# Mutations in a nanobody designed against a BolA-like protein

The target is a BolA-like protein from flowering plants (Mesangiospermae).

Target sequence: MGVTKEQVESSLNSKLNPSHLEVTDISGGCGSSFAVEIVSEQFEGKKLLERHRMVNAALEEEMKEIHALSVKKAVTPEQWKKQQESNQSNPAA

Starting nanobody, numbered sequentially rather than by an antibody scheme: QVQLVESGGGLVQAGGSLRLSCAASGFTVSINSMYWYRQAPGKEREWVAAIASDGSLTEYADSVKGRFTISRDNAKNTVYLQMNSLKPEDTAVYYCYVELRGEYWGQGTQVTVSA

Predicted starting complex, target first:
Amino acid sequence: MGVTKEQVESSLNSKLNPSHLEVTDISGGCGSSFAVEIVSEQFEGKKLLERHRMVNAALEEEMKEIHALSVKKAVTPEQWKKQQESNQSNPAA
Amino acid sequence: QVQLVESGGGLVQAGGSLRLSCAASGFTVSINSMYWYRQAPGKEREWVAAIASDGSLTEYADSVKGRFTISRDNAKNTVYLQMNSLKPEDTAVYYCYVELRGEYWGQGTQVTVSA
């Protein structure tokens, strides 16, 4: 038995105070693998690897029970705003 | 399981170019950030470049900015490092890297830049 999506969301909200958070169970509902899209001011000045490690640290307890965590997106609100403007005009990959 | 296999290294003259490839298996490149590191003889492994999962953000070490370009081809589950204007100081073993639950490294590919 893995963790719930709500447990992952709660820990991330509590520790990283995101302005946008999307958690997806990528294990077909088994709670063993999650993809995370997270926007937080706490990422300001941090490189991508450090941001991923901040997410891993926020989920320290959950990581004991899940098999995989994929940080799909870890950006600042400023970066998120720029991406939202691009997405409204059907962005290139 | 998780494997990263680098290729494209070799001997090149200063001012030349090389393109490194990192073929990944056992995980999906399209939902993970990917990284290049290098280790010169007698030095510690150092970060070179990073690319976000969707390619929207790239990062480079100051020593390679403007000369190296990281890119990804998600359909091939592969990451690239285009190295232009190579210098002897770029001589190193280059490693592909991903952070999942832990650290995963490729075997490395040797790049040698001669004067």

All structures and binding changes described here are computed predictions, and none has been confirmed by measurement.

(1) With leucine in place of Ile31 in the binder's CDR1, the modelled complex appears more stable than that of the starting design. The starting nanobody has no reliable placement on the target. In the mutant, Leu31 rests against target Ser70 and Lys72, and its backbone hydrogen-bonds to that of Lys72. Moving the side-chain branch away from the backbone may ease this pairing. Leu31 is kept.

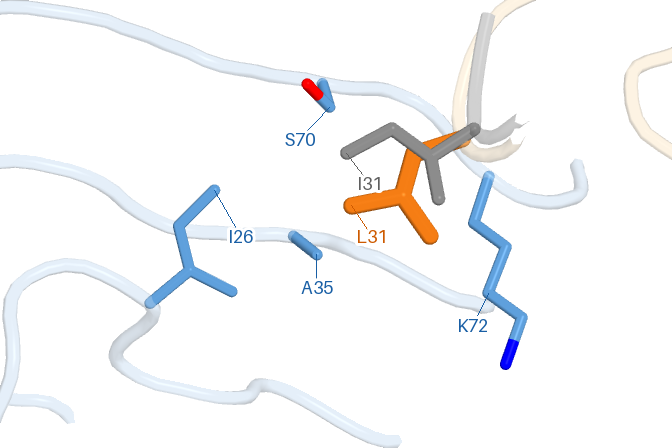
Leucine (orange) in place of Ile31 (gray), with target Ile26, Ala35, Ser70 and Lys72 (blue). Dashes in these pictures mark polar contacts in a single prediction; the text follows the consensus of the predictions, so the two can differ.

(2) The predicted effect of threonines in place of Asn32 (CDR1) and Ser56 (CDR2) is to weaken binding. In the best design so far, Asn32 touches and hydrogen-bonds to target Ser70, and Ser56 hydrogen-bonds to target Gln83. The double mutant cannot be placed with confidence, and neither mutation can be blamed alone. Both are dropped.

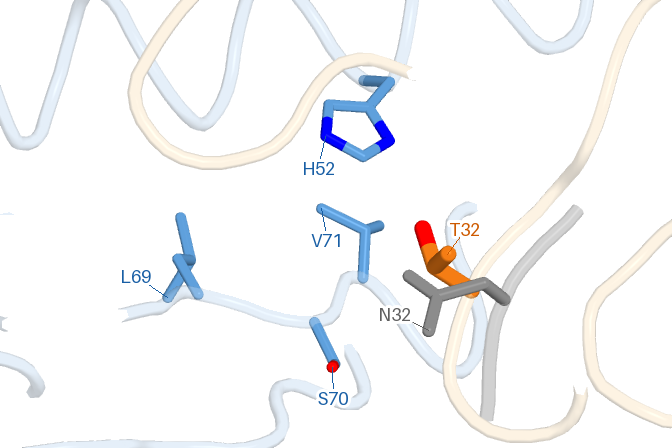
Threonine in place of Asn32, with target His52, Leu69, Ser70 and Val71.

(3) The design with phenylalanine in place of Glu59 (CDR2) looks like a large step backward in predicted binding. Glu59 lies against target Lys47 and Leu48 and hydrogen-bonds to the Leu48 backbone. A phenyl ring can neither accept that bond nor complement the lysine's charge, which may explain why no clear binding mode remains. Glu59 stays.

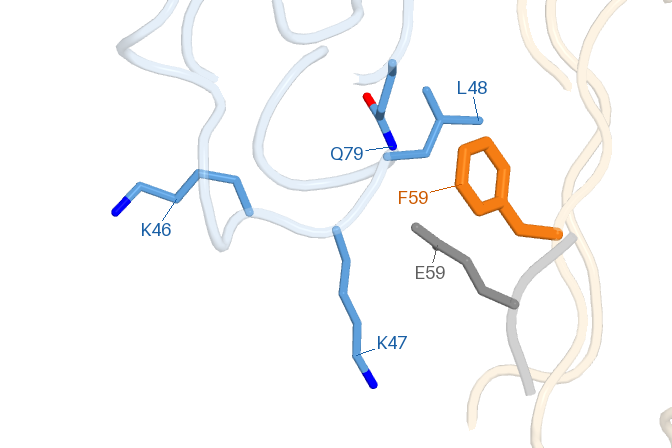
Phenylalanine in place of Glu59, with target Lys46, Lys47, Leu48 and Gln79.

(4) For valine in place of Tyr97 (CDR3), the prediction is much weaker binding than in the best design so far. Tyr97 contacts Leu49 and hydrogen-bonds to Arg53, both on a target helix. Valine is shorter and has no hydroxyl, so it probably serves neither role, and the mutant's placement is uncertain. Tyr97 is retained.

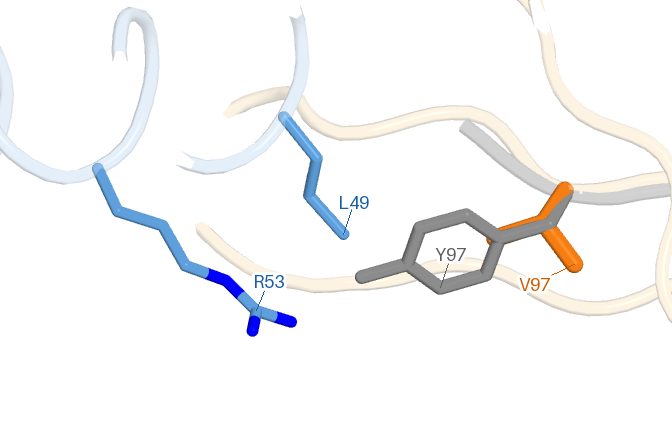
Valine in place of Tyr97, overlaid on the earlier design's pose, with target Leu49 and Arg53.

(5) Once CDR2 has alanine in place of Ile51 and threonine in place of Ser53, affinity is expected to be lower. Either residue at position 51 only grazes target Leu48. Thr53 keeps serine's hydrogen bond to the target Lys72 backbone and adds packing against that residue. Elsewhere, binder Leu31 loses contact with target Ser70, and binder Leu100 loses its backbone hydrogen bond to target Asn56, suggesting a shift in how the nanobody sits. Neither mutation is kept.

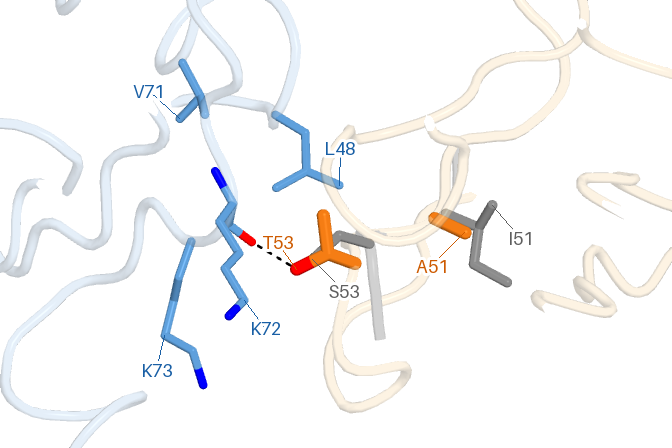
Threonine in place of Ser53 and alanine in place of Ile51, with target Leu48, Val71, Lys72 and Lys73.

(6) Relative to the best design so far, leucine in place of Glu99 and aspartate in place of Arg101, both in CDR3, make the predicted interaction stronger. Leu99 keeps the contacts with target Leu49, His52 and Arg53 and the backbone hydrogen bond to His52. Target Arg53 loses its salt bridge to position 99 and its hydrogen bond to binder Tyr97. Arg101 touched target Met63 and His67 and bonded to the Met63 backbone, whereas Asp101 sits against target His67 and Ala68. Nonpolar packing may outweigh the lost polar bonds, but the two contributions cannot be separated. Both mutations are carried forward.

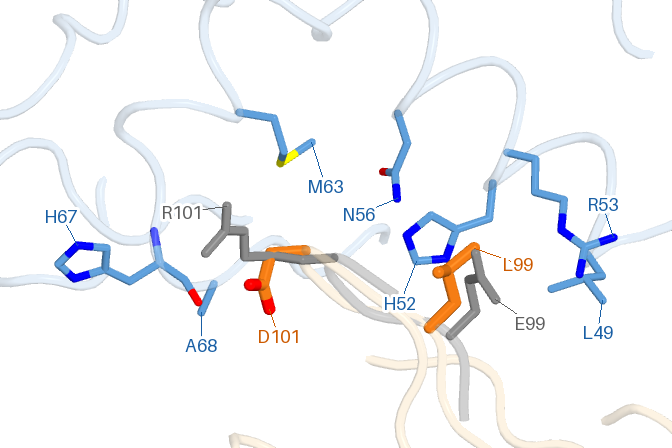
Leucine in place of Glu99 and aspartate in place of Arg101, with target Leu49, His52, Arg53, Met63, His67 and Ala68.

(7) Carrying serine in place of Ala52 (CDR2), the modelled complex appears about as stable as that of the best design so far. Both residues merely brush target Leu48, and the added hydroxyl finds no partner on the target. The best design so far is unchanged.

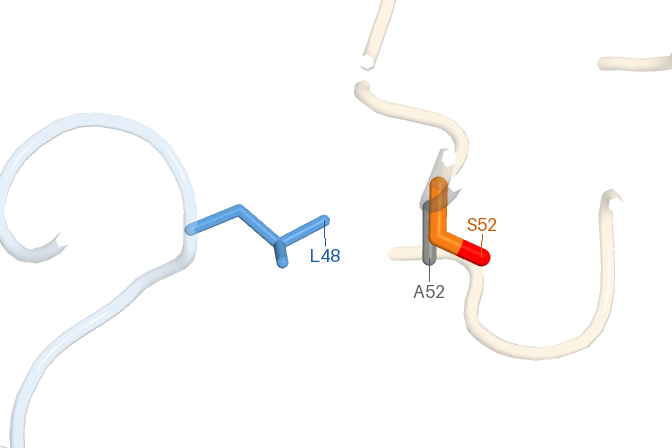
Serine in place of Ala52, with target Leu48.

(8) The computed effect of serine in place of Ala52 together with methionine in place of Leu100 (CDR3) is to strengthen binding. Ser52 again has only marginal contact with target Leu48, and Met100 keeps leucine's backbone hydrogen bond to target Asn56. Since serine alone is about neutral, methionine is the likely source of the gain, though the contacts do not show why. Both are kept.

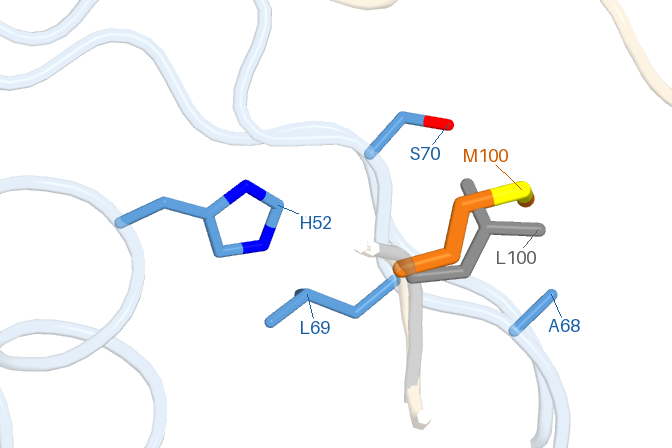
Methionine in place of Leu100, with target His52, Ala68, Leu69 and Ser70.

(9) The design with lysine in place of Asp101 looks like a setback for predicted binding. In the best design so far, Asp101 lies against target Met63, His67 and Ala68. Lysine retains Met63 and hydrogen-bonds to the backbones of target Met63 and Ile66, but gives up His67 and Ala68. Like the earlier arginine, it misses Ala68, so a long cationic side chain may suit this site less well. Asp101 stays.

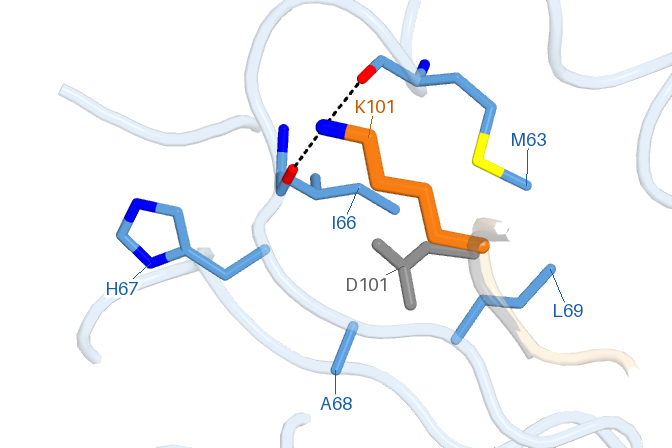
Lysine in place of Asp101, with target Met63, Ile66, His67 and Ala68.

(10) For proline in place of Ala50 (CDR2) and isoleucine in place of Leu99, the prediction is much weaker binding. Ala50 scarcely reaches target Leu48, while Leu99 lies along target Leu49, His52 and Arg53. The mutant has no dependable placement. Proline could distort the binder's backbone, or the β-branched isoleucine could fit the helix poorly. Both are discarded.

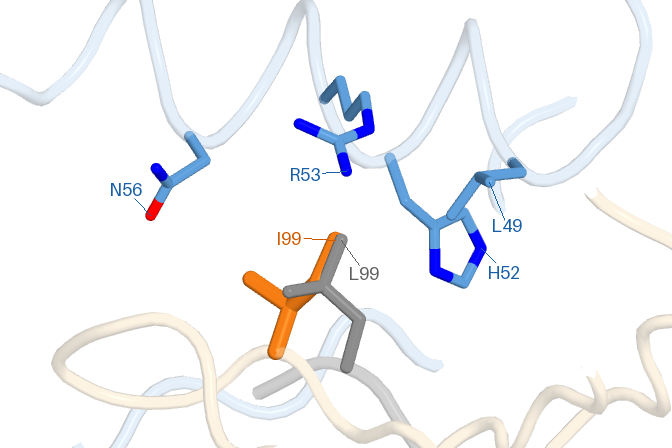
Isoleucine in place of Leu99, with target Leu49, His52, Arg53 and Asn56.

(11) Once tyrosine is in place of Asn32, affinity is expected to be far lower. The ring contacts target Leu69 and Ser70 but loses asparagine's hydrogen bond to Ser70. Binder Leu31 gains a backbone hydrogen bond to that serine, yet binder Leu99 loses its bond to target His52, and binder Asp101 leaves target Ala68. The bulk in CDR1 seems to be accommodated at the expense of CDR3. Asn32 is retained.

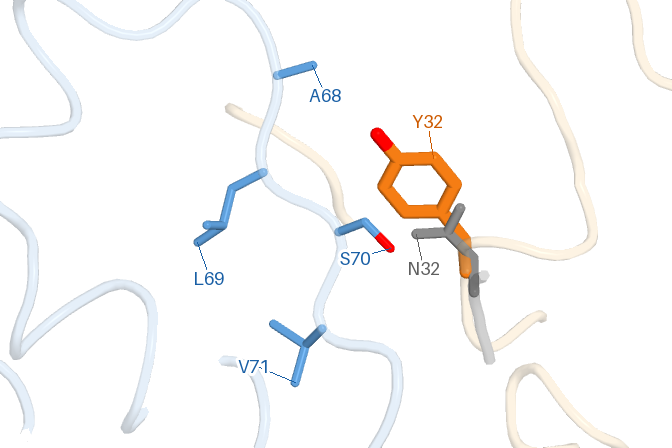
Tyrosine in place of Asn32, with target Ala68, Leu69, Ser70 and Val71.

(12) Relative to the best design so far, tryptophan in place of Ser33 (CDR1) makes the predicted interaction much weaker. Ser33 lightly touches target Leu48 and Val71, and the mutant has no well-defined binding mode. There is probably too little room here for an indole ring. Ser33 stays.

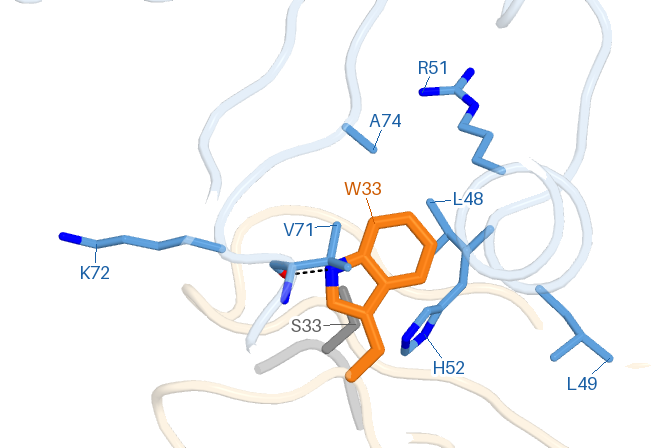
Tryptophan in place of Ser33, with target Leu48, Leu49, His52 and Val71.

(13) With threonine in place of Ser53 and asparagine in place of Leu99, the modelled complex appears far less stable. Ser53 bonds to the target Lys72 backbone and Leu99 covers the target helix around His52, but the mutant cannot be positioned reliably. A short polar amide may cover that helix poorly, although Thr53, also present in design 5, may share the responsibility. Neither is kept.

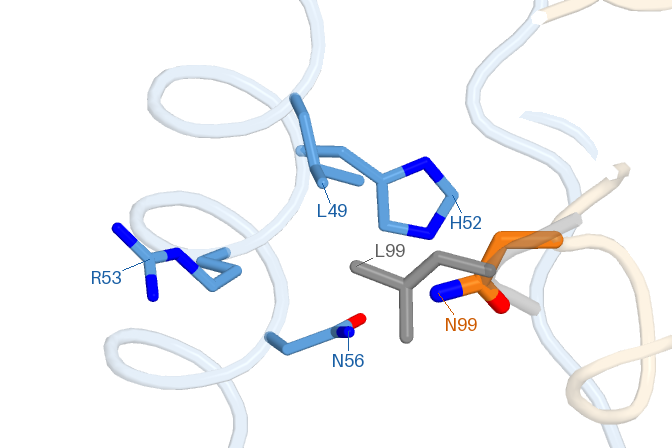
Asparagine in place of Leu99, with target Leu49, His52, Arg53 and Asn56.

(14) The predicted effect of isoleucine in place of Leu31 and glutamate in place of Leu99, both reversions, is to weaken binding greatly. The leucines engage target Lys72 and the helix around target His52, respectively, and without them the placement is uncertain. Glu99 allows a defined complex in design 1, which hints that Ile31 accounts for some of the loss. Both leucines remain.

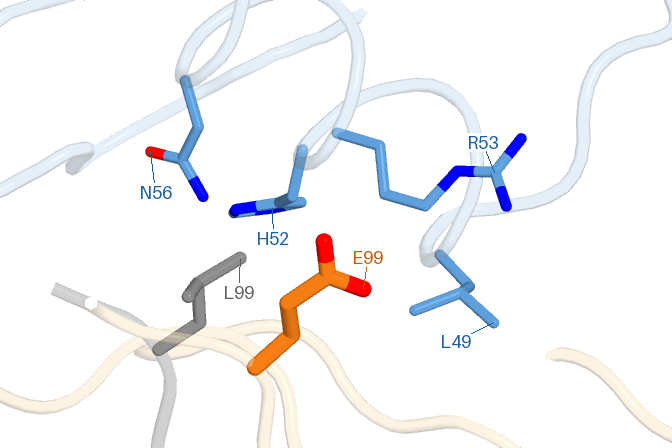
Glutamate in place of Leu99, with target Leu49, His52, Arg53 and Asn56.

(15) The design with glycine in place of Leu99 looks like a large loss in predicted binding. Glycine could in principle keep the backbone bond to target His52, but it has no side chain to lay against target Leu49, His52 and Arg53, and it makes the loop more flexible. No convincing complex emerges, suggesting that the side chain itself matters. Leu99 stays.

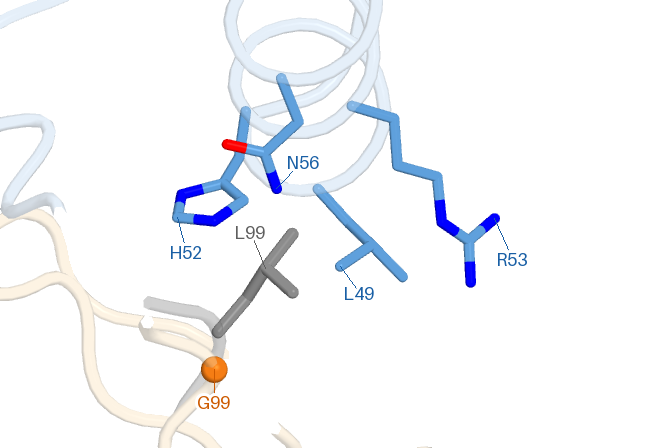
Glycine in place of Leu99, with target Leu49, His52, Arg53 and Asn56.

(16) For tryptophan in place of Ile51 and methionine in place of Glu59, the prediction is much weaker binding. Ile51 hardly meets target Leu48, whereas Glu59 contacts target Lys47 and bonds to the Leu48 backbone. The mutant's position is unresolved. Loss of the carboxylate would agree with design 3, but the bulky tryptophan may also disturb CDR2. Both are dropped.

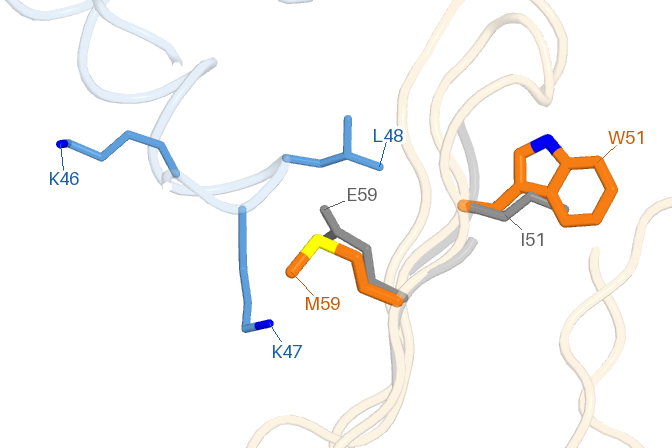
Methionine in place of Glu59 and tryptophan in place of Ile51, overlaid on the earlier design's pose, with target Lys46, Lys47 and Leu48.

(17) Once glutamate is in place of Tyr97 and leucine in place of Asp101, affinity is expected to be far lower. Tyr97 rests on target Leu49, while Glu97 makes no consistent target contact. Leu101 keeps target Met63, His67 and Ala68 and adds Ile66. Binder Asn32 loses its packing against target Ser70, and binder Tyr35 its hydrogen bond to the target Leu49 backbone. Losing the ring beside Leu49 is a plausible cause, as in design 4, but is not isolated here. Neither mutation is kept.

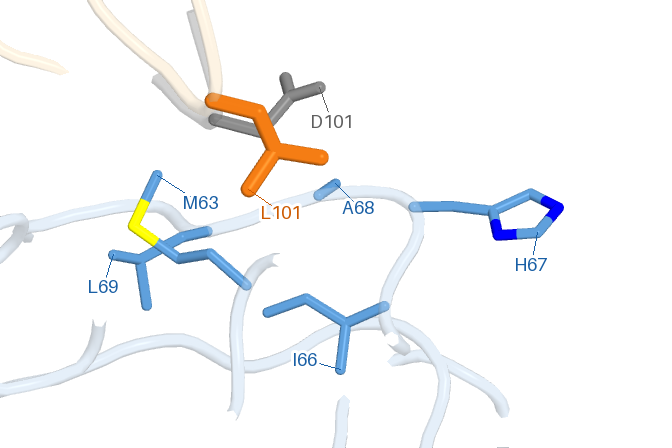
Leucine in place of Asp101, with target Met63, Ile66, His67 and Ala68.

The best design overall is design 8, which carries Leu31, Ser52, Leu99, Met100 and Asp101. Its interface is modelled with confidence, and its predicted binding is far better than that of the starting nanobody.

Final sequence: QVQLVESGGGLVQAGGSLRLSCAASGFTVSLNSMYWYRQAPGKEREWVAAISSDGSLTEYADSVKGRFTISRDNAKNTVYLQMNSLKPEDTAVYYCYVLMDGEYWGQGTQVTVSA

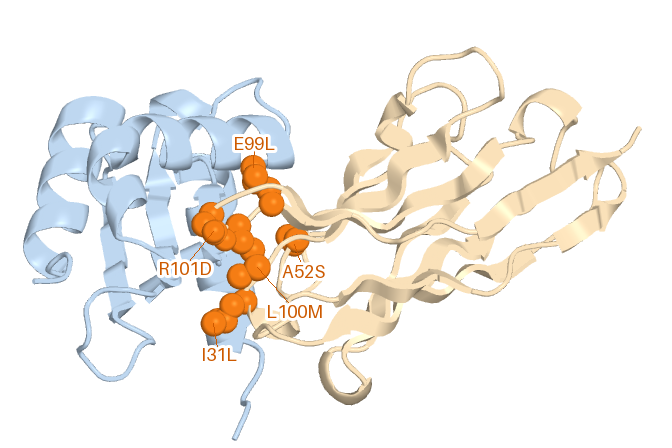
The final complex, with the target in pale blue, the binder in pale orange and the side chains that differ from the start as orange spheres.

The predictions favor a binder that covers the target's helical patch with nonpolar and aromatic side chains: Leu99 against target Leu49, His52 and Arg53, Tyr35 and Tyr97 on target Leu49, Leu57 on target Leu48, and framework Trp47 on the adjacent target Lys47. Acidic binder residues flank this patch, with Glu59 bonding to the target Leu48 backbone and Glu103 pairing with target Arg53. Methionine is preferred to leucine at binder position 100, whose backbone bonds to target Asn56.

Along the target's strand region, the predictions favor Leu31 for backbone pairing with target Lys72, supported by compact polar residues: Asn32 at target Ser70, Ser53 at the Lys72 backbone, Asp54 at target Lys73, and Asp101 beside target Met63, His67 and Ala68. They disfavor large aromatics at binder positions 32 and 33, lysine at 101, and removal of the Glu59 carboxylate, the Tyr97 ring or the side chain at 99. They also warn against mutations that add a local contact while costing others across the interface.